# Side-chain changes in a minibinder for an HTH HARE-type domain

The target was a bacterial HTH HARE-type domain-containing protein.

Target sequence: MEFLDAALTVLGEEGRPLHWTVVQDLALRRGYLDPFAQRDIRKHLLAALARGVRDERVLRHGKGVFALAGTPPTPEGPKGMA

Starting minibinder: SILVKEFPNMPPSEMIEVLRELKKRLSKEEMEDIKEKIIEEFRKQGKDEEAAREFFDYYLEIIFEN

Predicted structure:
């Protein structure tokens, strides 16, 4: 599974904002990322989450915390666009 | 010891589960010793030793930093 796909899957399964370290750990534990085929997982996962934010597929909470776009509202969501 | 020899043949998600169970029983120093034995087993079986070292160094750091 590619890095953004893995992140989106974990965020969707949990249905709440997650710190990127939790996303990383769950993706590894659930087998969505293969650390023997995919090197430097931390860097690539963070880059993928950032791309997800740019593409409006992921919402950024500001302190390494991310949520799937369409997750139930939190105070940090669409407010930031204004 | 038998688990050490099986590590190169199990999925990474299963490796993680075993490591987390071992962490419940072992000190950080004991886990580092077992890590080195597992990595050597990857080498002995002709598996990717460098990928194993990178993964186990990384994952042990995660579970002991929390």
């Amino acid at each position: 599974m590619e890095f953004l796909d893995a992140a989106l899957t974990v965020l969707g399964e949990e249905g709440r904002p997650l710190h990127w370290t939790v996303v990383q750990d769950l993706a590894l534990r659930r087998g969505y990322l293969d650390p023997f085929a995919q090197r430097d997982i931390r860097k690539h996962l963070l880059a993928a989450l950032a791309r997800g934010v740019r593409d409006e597929r992921v919402l950024r909470h500001g302190k390494g915390v991310f949520a799937l776009a369409g997750t139930p509202p939190t105070p940090e969501g669409p407010k930031g666009m204004a | 010891s038998i688990l050490v020899k099986e590590f190169p043949n199990m999925p990474p998600s299963e490796m993680i589960e075993v490591l987390r169970e071992l962490k419940k029983r072992l000190s950080k120093e004991e886990m580092e010793d077992i890590k080195e034995k597992i990595i050597e087993e990857f080498r002995k079986q002709g598996k990717d030793e460098e990928a194993a070292r990178e993964f186990f160094d990384y994952y042990l750091e995660i579970i002991f930093e929390n």

Every structure here was computed, and every effect on binding was predicted from those structures rather than measured.

Step 1. The replacement F55T was predicted to be highly unfavorable for binding. The binder's Phe55, in helix 4, had rested against Pro35 and Phe36 in a target loop, and with threonine there the binder could not be placed reliably. A small, polar side chain probably could not cover that hydrophobic patch.

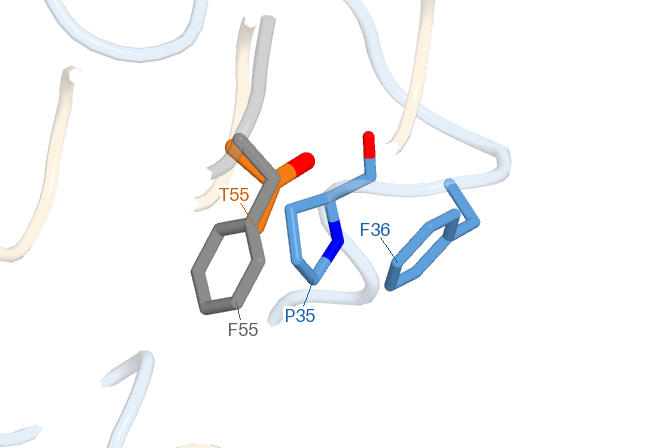
F55T laid onto the earlier design's pose, with the old side chain gray, the new one orange, and target Pro35 and Phe36 blue. The close-ups each come from a single predicted structure, whose polar contacts are dashed; the text counts only contacts that most of the models share.

Step 2. With E61D and I62Y together, the modelled interaction was disfavored relative to the starting design. In binder helix 4, Glu61 had made no lasting target contact, and Ile62 had only grazed the target's Gln24. The variant's placement was uncertain, and neither replacement could be blamed separately.

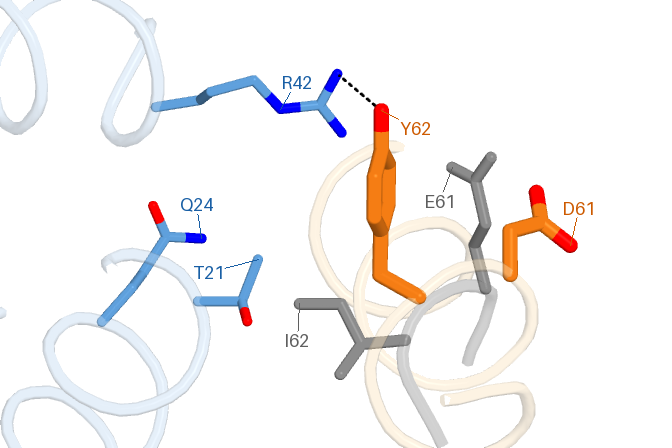
E61D and I62Y, with target Thr21, Gln24 and Arg42.

Step 3. The model said D57G greatly strengthened the interface, making this the best design so far. Neither aspartate nor glycine at this helix 4 position touched the target steadily. Nearby, however, the binder's Ile62 settled against target Gln24, and its Glu54 gained a hydrogen bond to the backbone of target Asp40, despite their like charges. Glycine may have let the helix sit a little differently.

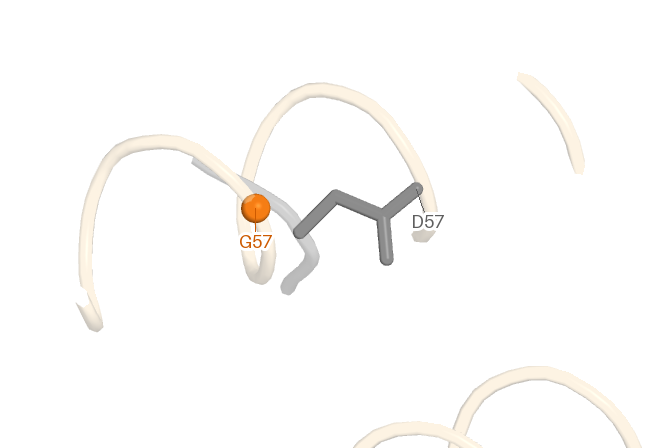
D57G, with no target residue close enough to be drawn.

Step 4. For A51R, binding was expected to be weaker than for the best design so far. Like alanine, arginine in this helix 4 position lay against the target's Phe36 and Arg39, but it put two positive charges side by side. The binder's Tyr58 gained a hydrogen bond to target Gln24, while its Glu54 lost the bond to target Asp40 and its Ile62 left target Asp25. Bulk or repulsion may have unsettled the helix.

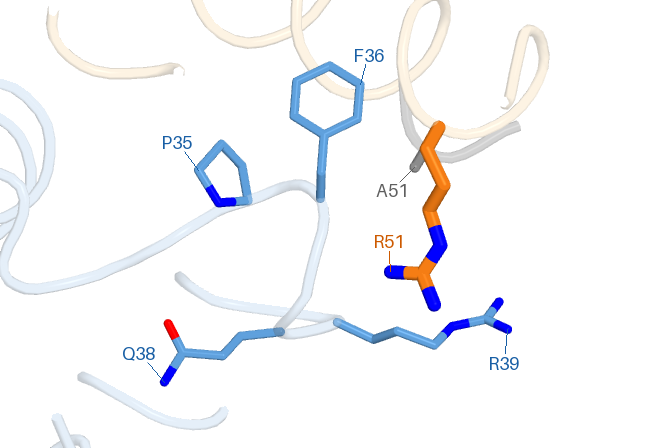
A51R, with target Pro35, Phe36, Gln38 and Arg39.

Step 5. The computed effect of D48L was very unfavorable for binding. The binder's loop residue Asp48 only brushed target Phe36 and Arg39 in the best design so far, though it had formed a salt bridge with Arg39 at the start. Leucine gave no dependable complex, suggesting that the negative charge, or aspartate's influence on loop shape, mattered.

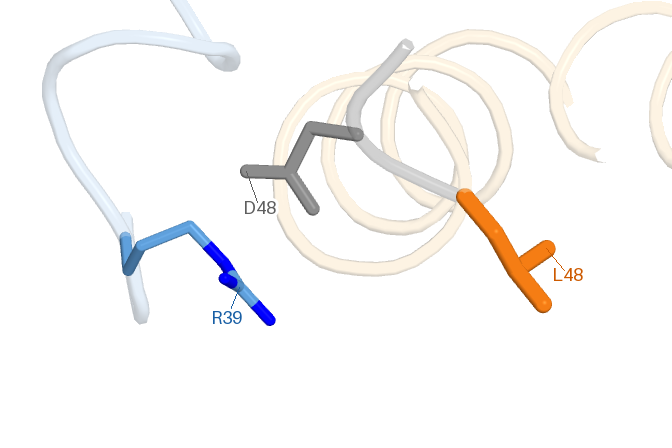
D48L laid onto the earlier design's pose, with target Arg39.

Step 6. Under Y59L, the predicted interaction was strongly disfavored. Tyr59, in binder helix 4, had hydrogen-bonded to the target's Asp25 and leaned on both that residue and Leu28. Leucine offered neither the hydroxyl nor the broad ring, which may be why no convincing bound arrangement emerged.

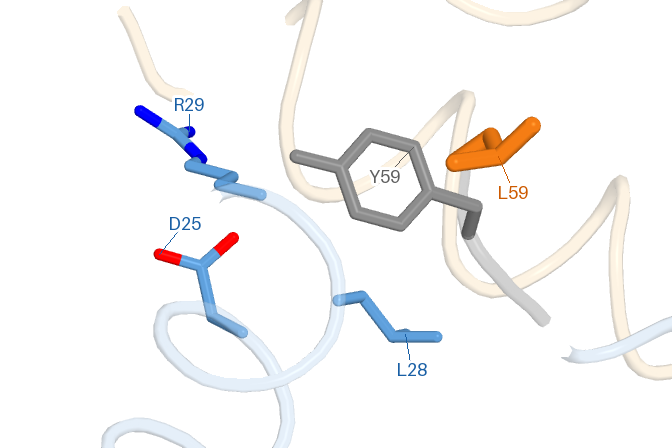
Y59L, with target Asp25, Leu28 and Arg29.

Step 7. According to the model, A51L weakened the interface severely. Leucine still touched target Phe36 and Arg39, but the binder's Pro12 lost its contact with the former and its Glu54 lost the salt bridge to the latter. Since leucine carries no charge, limited room seemed a likely problem at position 51.

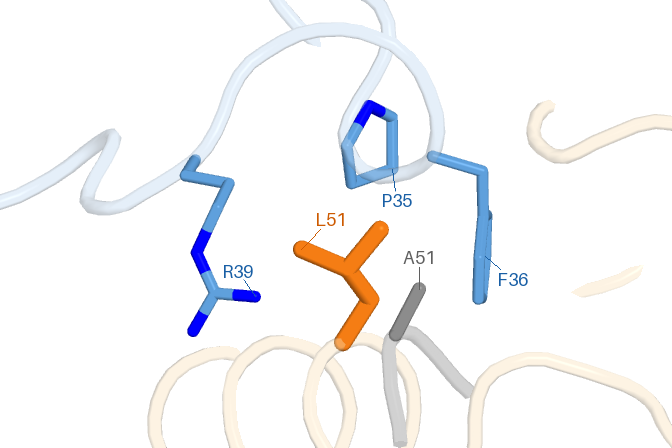
A51L, with target Pro35, Phe36 and Arg39.

Step 8. For I62Y alone, binding was expected to be stronger, and it joined D57G in the best design so far. Isoleucine had lain against target Gln24 and Asp25. Tyrosine instead covered target Thr21 and Asp25 and hydrogen-bonded to Asp25, while the binder's Ser13 gained contact with target Arg29. A ring tipped with a hydroxyl appeared to suit this polar stretch of helix. The different result in step 2 could have reflected either the presence of E61D or the absence of D57G.

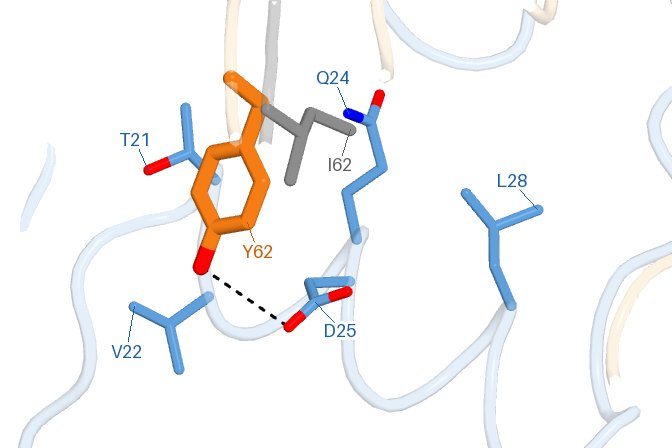
I62Y, with target Thr21, Val22, Gln24, Asp25 and Leu28.

Step 9. A51R, now on the design carrying Tyr62, was predicted to be unfavorable for binding. Arginine added hydrogen bonds to the backbone of target Pro35 and Gln38, but again sat near the positive Arg39. The binder's Glu54 lost its links to target Arg39 and Asp40, and its Phe55 came off target Leu28. The new bonds apparently did not repay those losses.

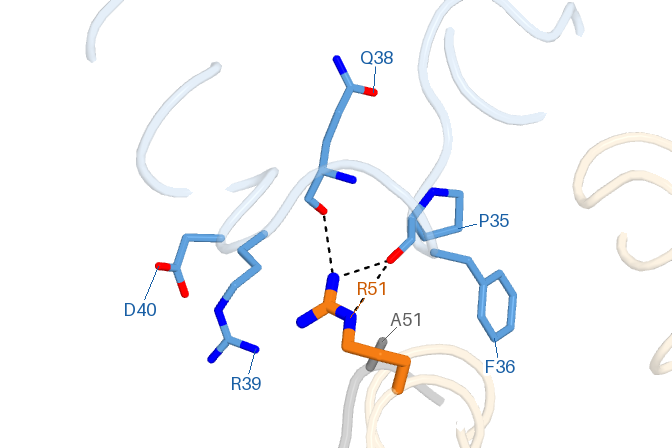
A51R, with target Pro35, Phe36, Gln38, Arg39 and Asp40.

Step 10. With E17H and A51R, the computed interaction was disfavored. Position 17, in binder helix 2, had no regular target partner before or after. Arg51 hydrogen-bonded to the backbone of target Phe36, and the binder's Phe56 and Tyr58 gained contacts. Yet its Glu54 again lost both links, and its Ser13 left target Arg29. The resemblance to step 9 pointed toward A51R, though histidine's own effect remained unknown.

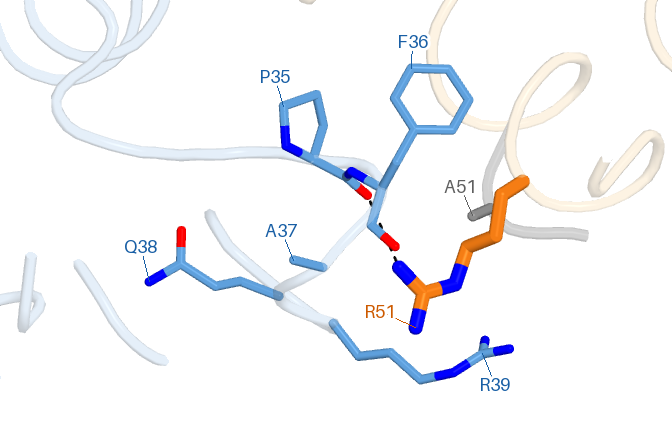
A51R, with target Pro35, Phe36, Ala37, Gln38 and Arg39.

Step 11. The model said A51R with Y58W weakened the interface. Tryptophan, in binder helix 4, rested on target Gln24 and Leu28 just as tyrosine had. Arg51 bonded to the backbone of target Pro35 and the binder's Phe56 reached target Phe36, but the Glu54 and Ser13 losses of step 10 recurred. The larger ring was not tested alone.

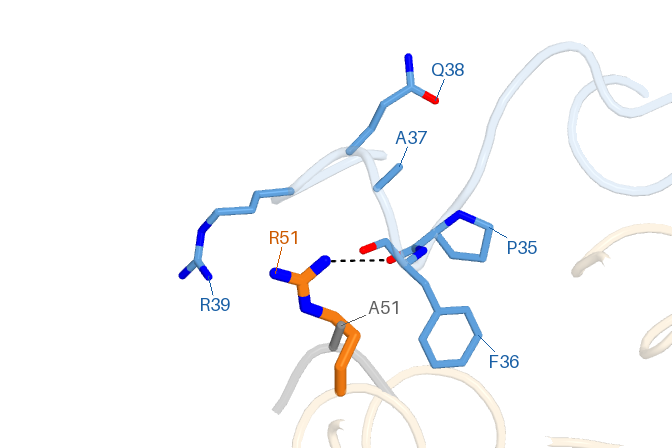
A51R, shown with the target stretch from Pro35 to Arg39.

Step 12. For K5S, expected binding was on par with the best design so far, and the replacement was not kept. Neither lysine nor serine at this spot in binder helix 1 made a steady target contact, which fitted the neutral result.

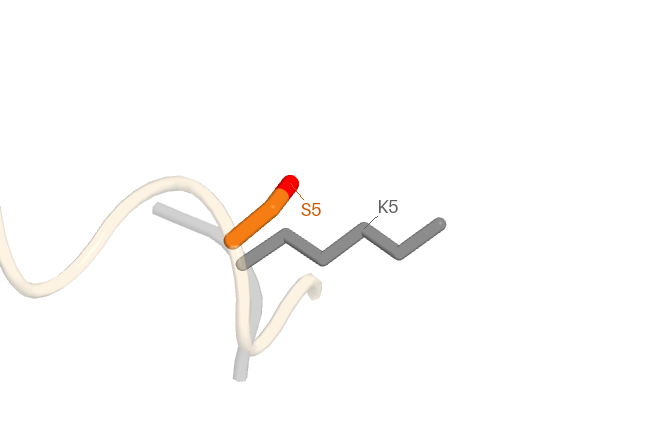
K5S, with no target residue near enough to show.

Step 13. The predicted effect of E32H with A51R was unfavorable for binding. Position 32, in binder helix 3, stayed out of the interface, while Arg51 made the same contacts as in step 9. The binder's Glu54 kept its salt bridge but lost the hydrogen bond to target Asp40, as in every Arg51 variant. Binder residues Phe55 and Tyr58 also parted from target Leu28, again suggesting that arginine disturbed the fit of helix 4.

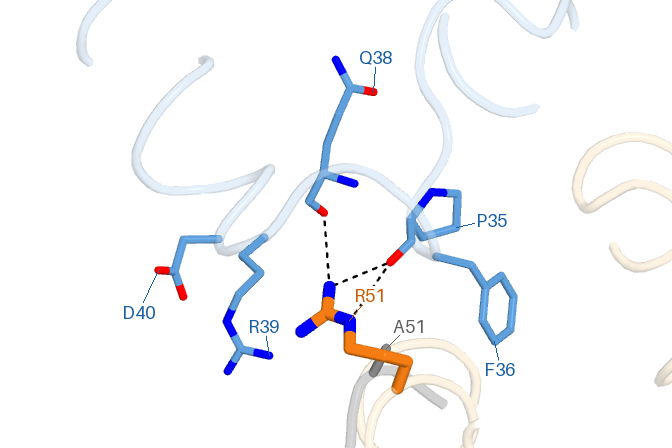
A51R, alongside target Pro35, Phe36, Gln38, Arg39 and Asp40.

Step 14. Under I16D and F55M, the modelled interaction was heavily disfavored. Ile16, in binder helix 2, had touched target Leu28 and Arg29, while Phe55 had spanned target Leu28, Pro35 and Phe36. The variant found no reliable position on the target. Putting a charge against leucine and removing an aromatic ring could each have hurt, and their effects could not be separated.

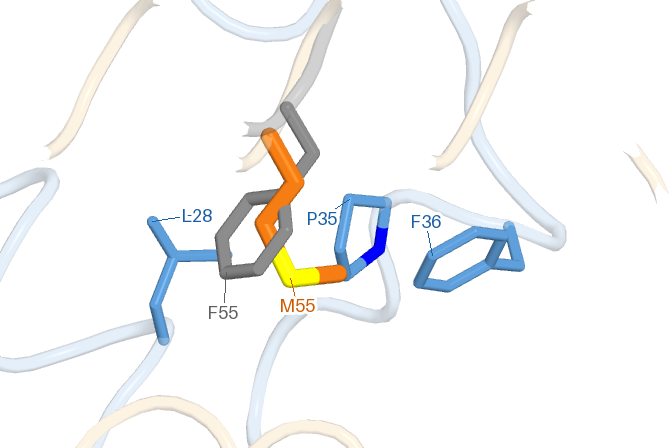
F55M laid onto the earlier design's pose, with target Leu28, Pro35 and Phe36.

Step 15. In the model, E54V with F55A greatly weakened the interface, leaving no trustworthy complex to inspect. Valine could not supply Glu54's salt bridge to target Arg39 or its hydrogen bond to target Asp40, and alanine lacked Phe55's reach across the hydrophobic patch. Either loss, or both, could have been responsible.

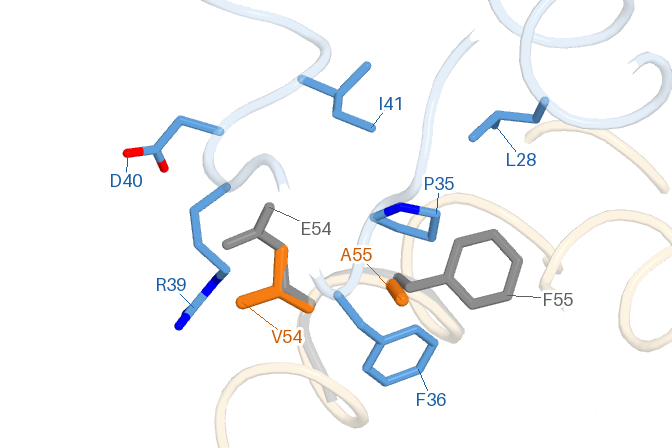
E54V and F55A laid onto the earlier design's pose, with target Leu28, Pro35, Phe36, Arg39, Asp40 and Ile41.

Step 16. For E49A with E65S, binding was expected to be stronger than for the best design so far, and both were kept. Neither position in binder helix 4 contacted the target consistently, before or after. The contacts did not explain the gain, and neither replacement could be credited alone.

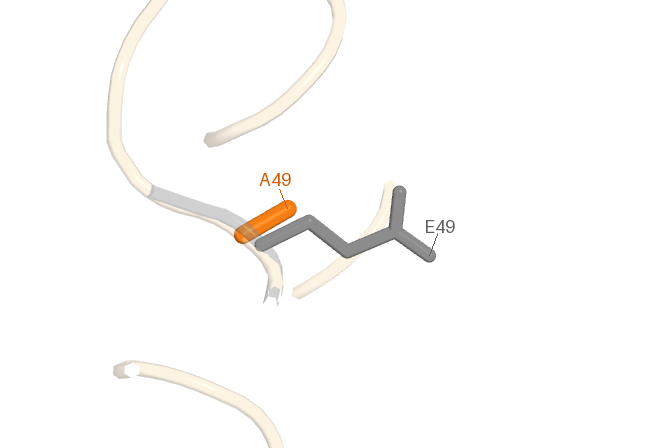
E49A, with no target residue close enough to appear.

The best design overall carried E49A, D57G, I62Y and E65S. Its interface was modelled with confidence, and its predicted binding was far better than the starting design's.

Final minibinder: SILVKEFPNMPPSEMIEVLRELKKRLSKEEMEDIKEKIIEEFRKQGKDAEAAREFFGYYLEYIFSN

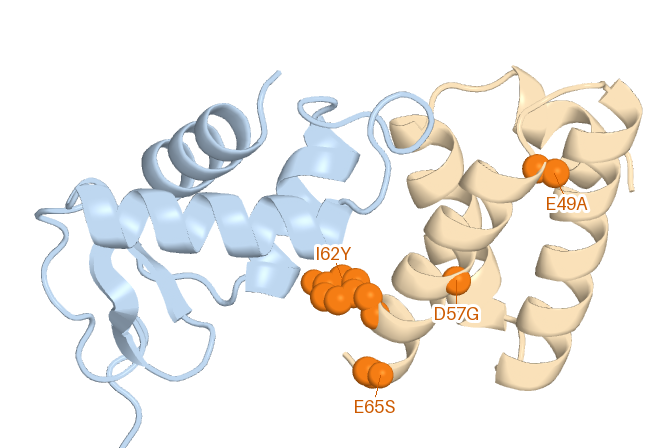
The whole final complex, with the target pale blue, the binder pale orange and the side chains that differ from the start as orange spheres.

The predictions favored a binder that covered the target's Leu28, Pro35 and Phe36 with nonpolar side chains. The binder's aromatic Phe55 spanned all three, supported by Pro12, Met15, Ile16, Phe42, Ala51 and Ala52. Around that patch, they favored acidic residues at binder positions 48 and 54, facing target Arg39, and tyrosines at 59 and 62, hydrogen-bonding to target Asp25. The binder's Arg20 also formed a salt bridge with that aspartate, and its Tyr58 lay over target Gln24 and Leu28.

Away from direct contact, the predictions preferred glycine at binder position 57 and the pairing of Ala49 with Ser65. They argued against enlarging Ala51, whether with a charged or a nonpolar side chain, and against leucine in place of Asp48 or Tyr59. Every variant that gave up the ring of Phe55, alone or alongside another replacement, was predicted to bind far worse.